# Substitutions in a minibinder against a Pseudomonadota secreted protein

The target is a secreted protein from Pseudomonadota, or possibly one domain of it.

Target sequence: MIRLAHILVMAVVTSATSSIAERSQSPARLNTPDVCPDQPPEPEWMREMGPRDAHKRLLIQQIYRAESMQRIVEAQSCECATRYPPWDAAEAEYRDRYATGEYWDIVEATSESRRLANELRKIAKPICEAAGNW

Starting binder: NEKARRFLEEVQRILAELRRMPDSERKEDVIALAIAAIDMFHYNFVGGGNDFDFDDDDEDEEFLESMLEFVERFFERLKNQ

Here is the predicted structure of the unmutated complex.
Amino acid sequence: MIRLAHILVMAVVTSATSSIAERSQSPARLNTPDVCPDQPPEPEWMREMGPRDAHKRLLIQQIYRAESMQRIVEAQSCECATRYPPWDAAEAEYRDRYATGEYWDIVEATSESRRLANELRKIAKPICEAAGNW
Amino acid sequence: NEKARRFLEEVQRILAELRRMPDSERKEDVIALAIAAIDMFHYNFVGGGNDFDFDDDDEDEEFLESMLEFVERFFERLKNQ
């Protein structure tokens, strides 16, 4: 069942689950696309964050998404490696700018990063559609 | 919008179920997660302008789905303890 359908995997119970990390595979890019199948997975430590750290995981996901969109816009091209970089830079930005922030600082940063990514997406999406990678 | 309404309804339903469960530290952790999801929704939806653009629907839908999936994952883990 699709994760957007919240067909949920009973996490452990689809038990089987474990055979497919796919429902449990983080939607780190927030989308499981039919294109660019070799994209880097979200780091394991992020996927294993506990519920009290969920806001931090969401922030890093949005930082990554914004980085992806920015790279496409700057390159004016949408190769899969441009769209789906390694997670290292997003992890570093989180660590350097946000890791010491309090709860509401992280919530605000998540929203700011999401808005930035959405604005960049308006430019990046047509570029990636033309390349067949959207 | 329908996806936003379903998100709020589902998270609020989960919160109501959580409140009826026996007290535990893990219950409080999942309550905190559900509250964080609502906070992010309200901050993005209500705070000074409509920040969700459901005409550009796959990215905002993915954001809502990611938040809900995270809440649901830990809720199901809690129920299975």

All structures and binding effects here come from computation, not measurement.

## Round 1: E59H and E69L

What happens when binder helix 3 takes E59H and E69L?

Prediction: The variant ties with the starting design, which remains the running best. Binder E59 originally forms salt bridges with target R65 and R121. The variant cannot be placed reliably, so its contacts offer no explanation.

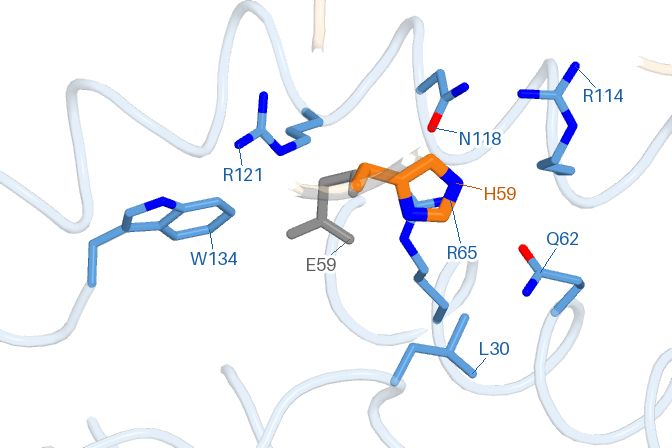
E59H overlaid on the earlier pose near target R65 and R121, with the old side chain gray, the new one orange and target residues blue. Here and below, any dashes link polar atoms that lie close in one sampled model; only those that persist from model to model count as bonds in the text.

## Round 2: D51T and E65D

How does the binder respond to D51T in a loop and E65D in helix 3?

Prediction: It outperforms the running best in silico, and both substitutions are kept. Binder D51 only grazes target R114, R115 and N118, while T51, E65 and D65 have no lasting target partners. The pose shifts, but these contacts do not explain the gain.

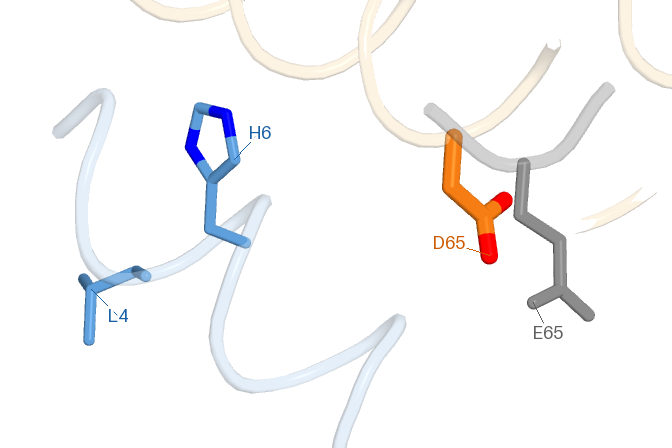
E65D with target L4 and H6.

## Round 3: F74H

What does F74H do in helix 3?

Prediction: The effect is strongly positive, and H74 joins the running best. Both rings rest against target G50 and P51, although the pose moves. Smaller and more polar, histidine may better suit the exposed backbone of this target loop.

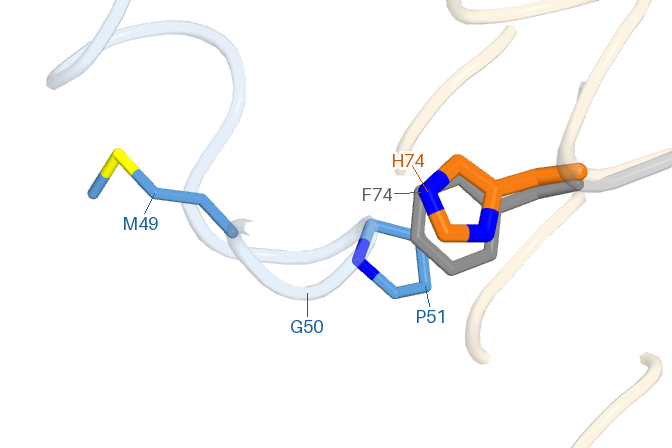
F74H near target M49, G50 and P51, with the old binder overlaid on the new pose.

## Round 4: F7R

What follows when F7R puts a charge in helix 1?

Prediction: The variant underperforms badly in silico and is dropped. Neither residue steadily contacts the target. Replacing a hydrophobic ring with a charge may disturb the binder's own packing.

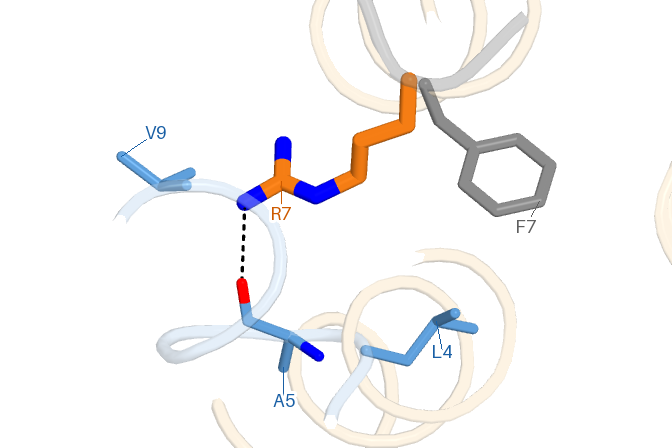
F7R with target L4, A5 and V9, the old binder overlaid on the new pose.

## Round 5: M40Q and R73L

How do M40Q in helix 2 and R73L in helix 3 fare together?

Prediction: Their effect is strongly negative, and neither is kept. Binder M40 lies against target H55, L58, V107 and T110, whereas polar Q40 retains only L58 and T110. Binder L73 loses R73's salt bridge to target E48 and hydrogen bond to the R47 backbone. Binder R77 also loses its bridge to E48. Either substitution could be responsible.

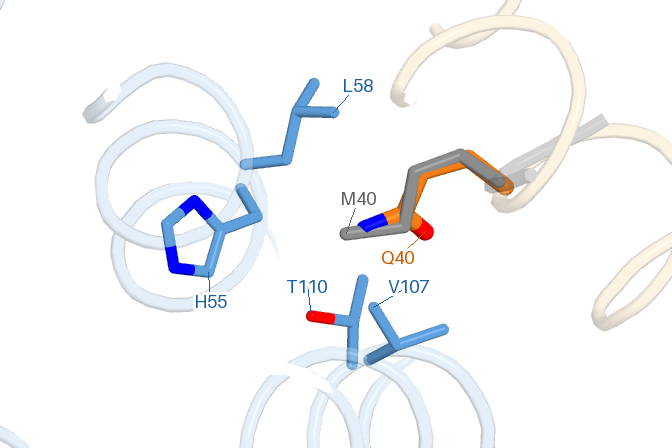
M40Q with target H55, L58, V107 and T110.

## Round 6: R5Q and F41Q

What comes of R5Q in helix 1 and F41Q in helix 2?

Prediction: The pair underperforms by a wide margin in silico and is discarded. Neither position holds the target before or after, but the pose shifts and binder D39 loses its hydrogen bond to target Y103. One possibility is that F41 supports the binder's fold.

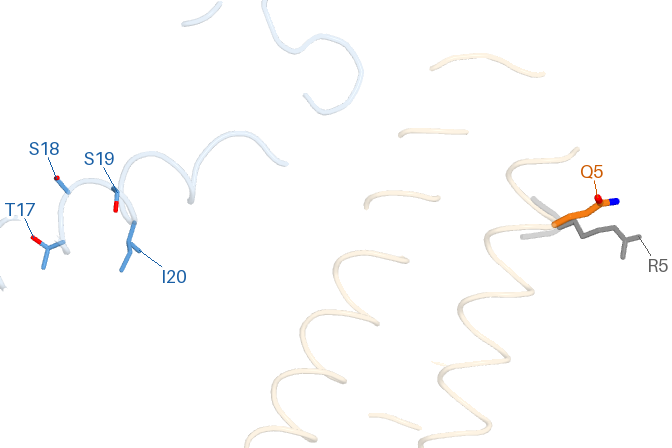
R5Q with target T17, S18, S19 and I20.

## Round 7: D57E

What if D57E lengthens an acidic loop side chain?

Prediction: The effect is neutral, so D57 stays. Its salt bridge to target R121 disappears, while binder N44 gains hydrogen bonds and packing with target R114. These changes may offset each other.

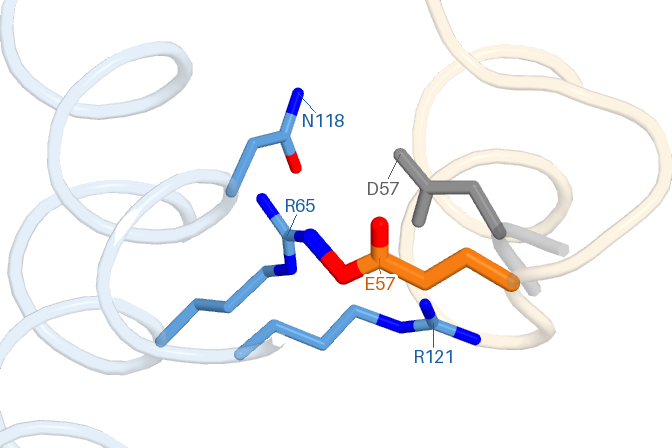
D57E with target R65, N118 and R121.

## Round 8: E9L

What follows when E9L removes a charge from helix 1?

Prediction: The variant is level with the running best and is not adopted. Neither side chain engages the target consistently, which may explain the tolerance.

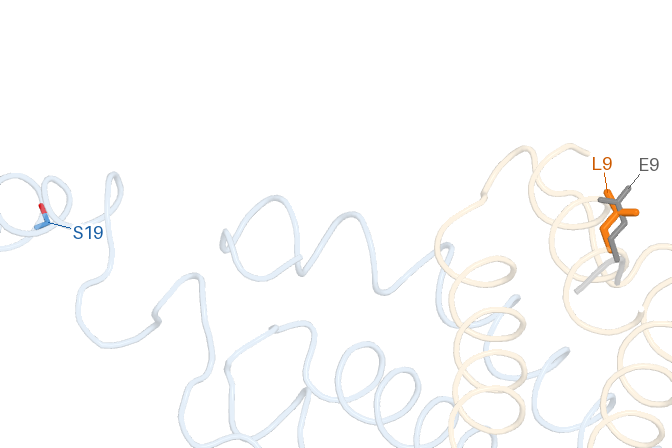
E9L with target S19.

## Round 9: F7V

How does helix 1 respond to F7V?

Prediction: Performance is essentially unchanged, and F7 remains. Valine, like phenylalanine, has no stable target contact. Set beside F7R, this suggests that hydrophobic character matters more here than an aromatic ring.

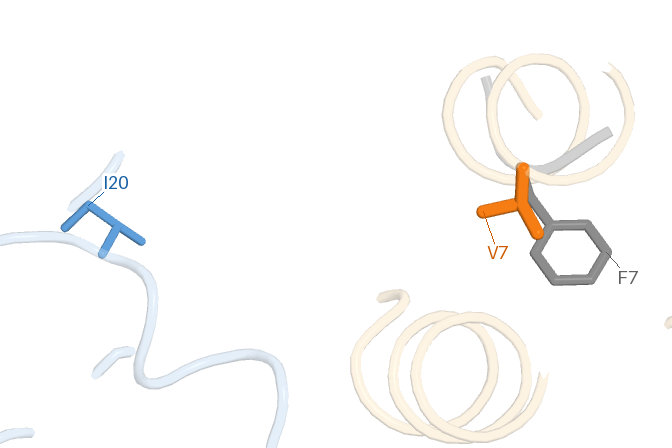
F7V with target I20.

## Round 10: L33F

What does L33F bring to helix 2?

Prediction: A large negative effect leaves the running best in place. Binder L33 sits against target P51, but with F33 no dependable pose emerges. The bulkier ring may not fit, though no contacts confirm this.

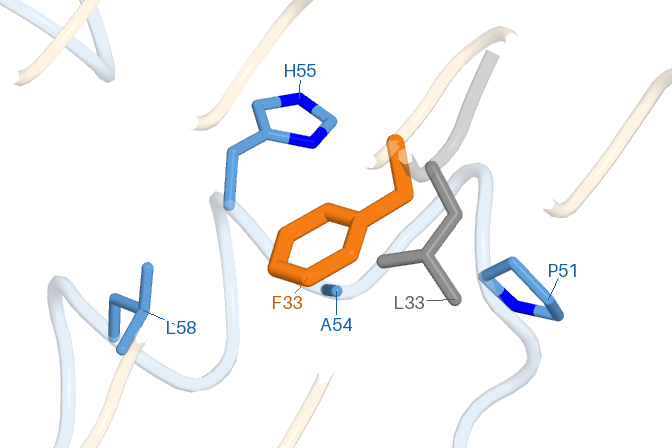
L33F with target P51, A54, H55 and L58.

## Round 11: R6Q and D56E

What results from R6Q in helix 1 and D56E in the loop?

Prediction: The variant underperforms in silico and is set aside. Binder D56 makes a backbone hydrogen bond with target R121 and a salt bridge with K125; E56 keeps neither. Position 6 has no regular target partner either way. The longer acid may misplace its charge, but its effect is not isolated.

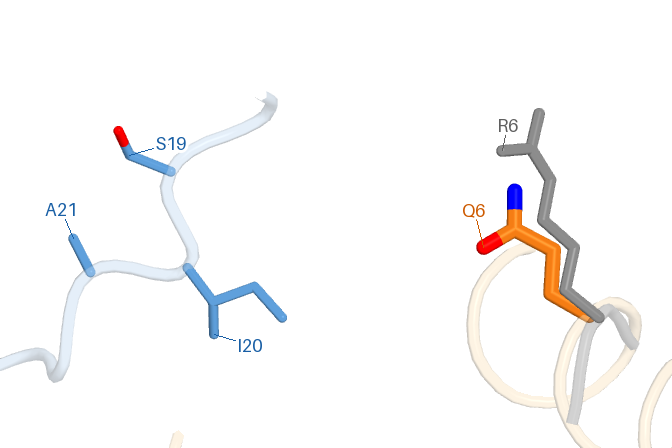
R6Q with target S19, I20 and A21.

## Round 12: M40I and D57W

How does M40I in helix 2 combine with D57W in the loop?

Prediction: The net effect is neutral, and neither is retained. Binder I40 still meets target H55, L58 and V107, but not T110. Binder W57 gives up the bridge to target R121, and binder A36 and D39 lose contacts with target Y103. Isoleucine may preserve enough hydrophobic packing to stand in for methionine.

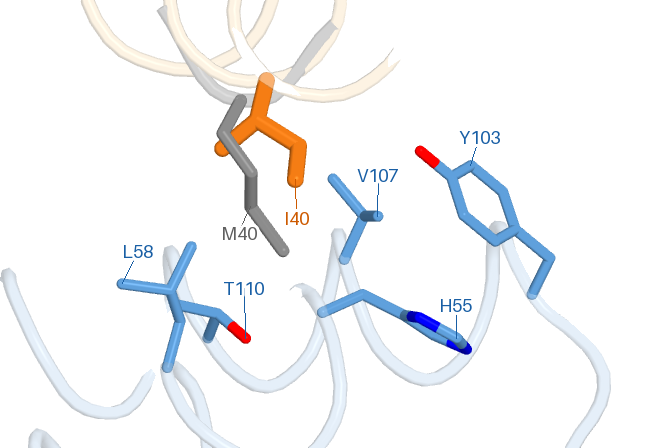
M40I with target H55, L58, Y103, V107 and T110.

## Round 13: A4E and F41Y

What happens with A4E in helix 1 and F41Y in helix 2?

Prediction: The effect is negative, so both are dropped. Neither position has persistent target contacts before or after. As in round 6, added polarity at 41 may unsettle the binder, though the accompanying substitution could matter each time.

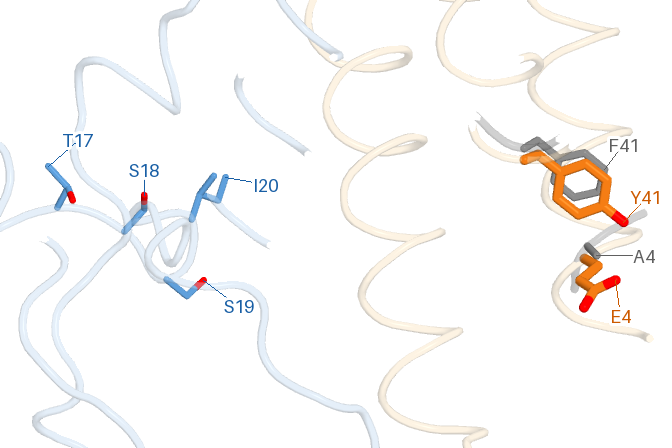
A4E and F41Y with target T17, S18, S19 and I20.

## Round 14: A32F and F52G

What if A32F adds a ring to helix 2 while F52G removes one from the loop?

Prediction: This variant outperforms in silico and becomes the running best. Binder F32 keeps alanine's contact with target R52 and also reaches Y103. Binder G52 loses only a glancing touch on target R114, which gains packing and a backbone hydrogen bond with binder N44. Aromatic packing, a freer loop or both may help.

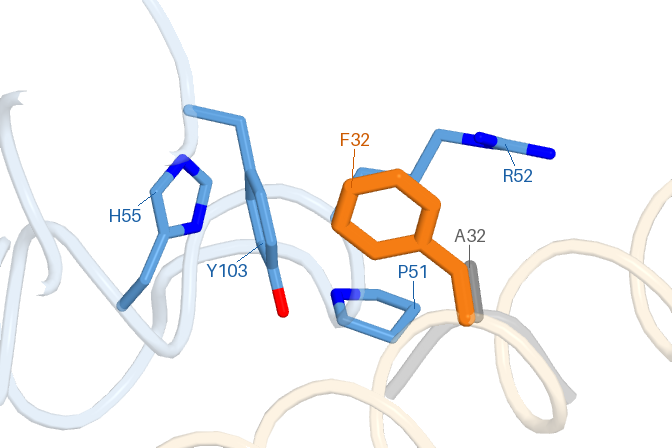
A32F with target P51, R52, H55 and Y103.

## Round 15: E59G

What does E59G do in helix 3?

Prediction: It makes little difference and is not carried forward. Glycine loses E59's salt bridges to target R65 and R83 and merely brushes R65. Binder D57 gains a bridge to R65, perhaps compensating.

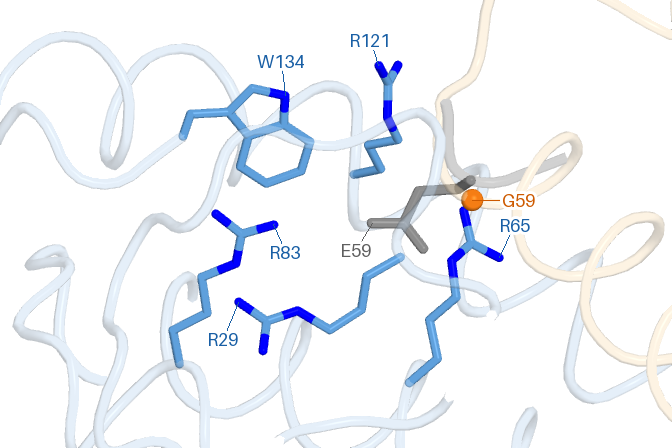
E59G with target R65, R83 and R121.

## Round 16: D53W and E62W

How do D53W in the loop and E62W in helix 3 fare?

Prediction: Together they underperform in silico and are discarded. Where the acids only skim the target, binder W53 leans on target R114, and binder W62 on target R29, L30 and Q61. Binder F45, however, loses its contact with R114. The added bulk may not repay the loss of negative charge beside these arginines.

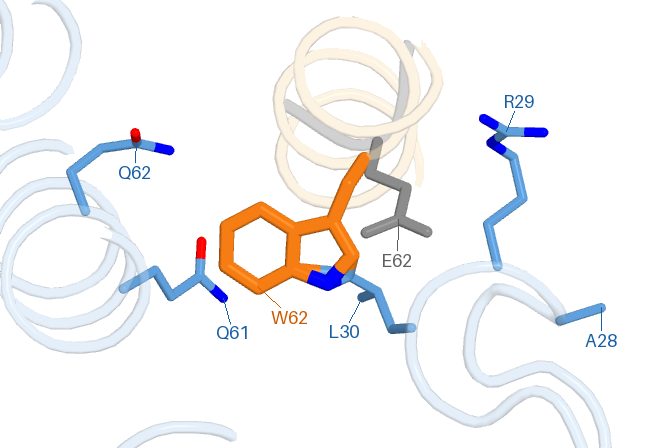
E62W with target R29, L30 and Q61.

## The final design

The overall best comes from round 14. It carries A32F, D51T, F52G, E65D and F74H, far outperforms the start in silico, and has a confidently modelled interface.

Final binder: NEKARRFLEEVQRILAELRRMPDSERKEDVIFLAIAAIDMFHYNFVGGGNTGDFDDDDEDEEFLDSMLEFVERHFERLKNQ

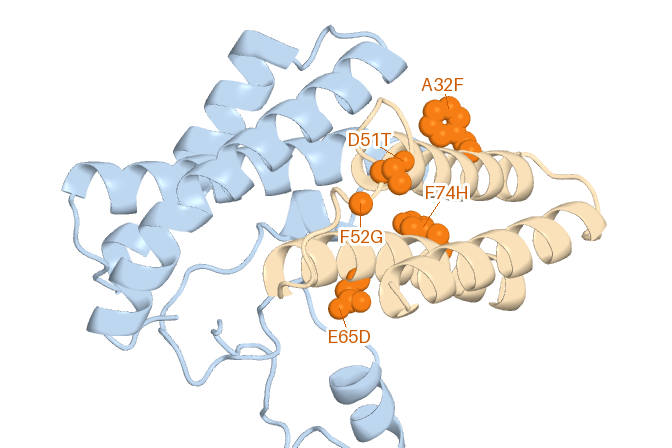
The final complex, with the target pale blue, the binder pale orange and side chains that differ from the start as orange spheres.

## What this target wants from a binder

Along binder helix 2, the predictions favor hydrophobic side chains of suitable size: leucine at 33 against target P51, methionine or possibly isoleucine at 40 against L58 and V107, and perhaps a ring at 32 spanning R52 and Y103. Polar binder residues D39 and N44 add hydrogen bonds to target Y103 and S111, respectively.

On helix 3, binder F63 and M67 cover target L58, and binder F70 covers target A54. Histidine at 74 gives the clearest single gain, and in the final model it hydrogen-bonds to the target's M49 backbone. Complementary charges flank this region: binder R73 and R77 pair with target E48, while binder D57, E59 and D60 face target arginines, although D57 and E59 each appear replaceable.

The predictions argue against arginine at binder position 7 and phenylalanine at 33. Paired substitutions also suggest, less certainly, avoiding polar replacements at 40 and 41, the loss of R73 or D56, and tryptophans at 53 and 62.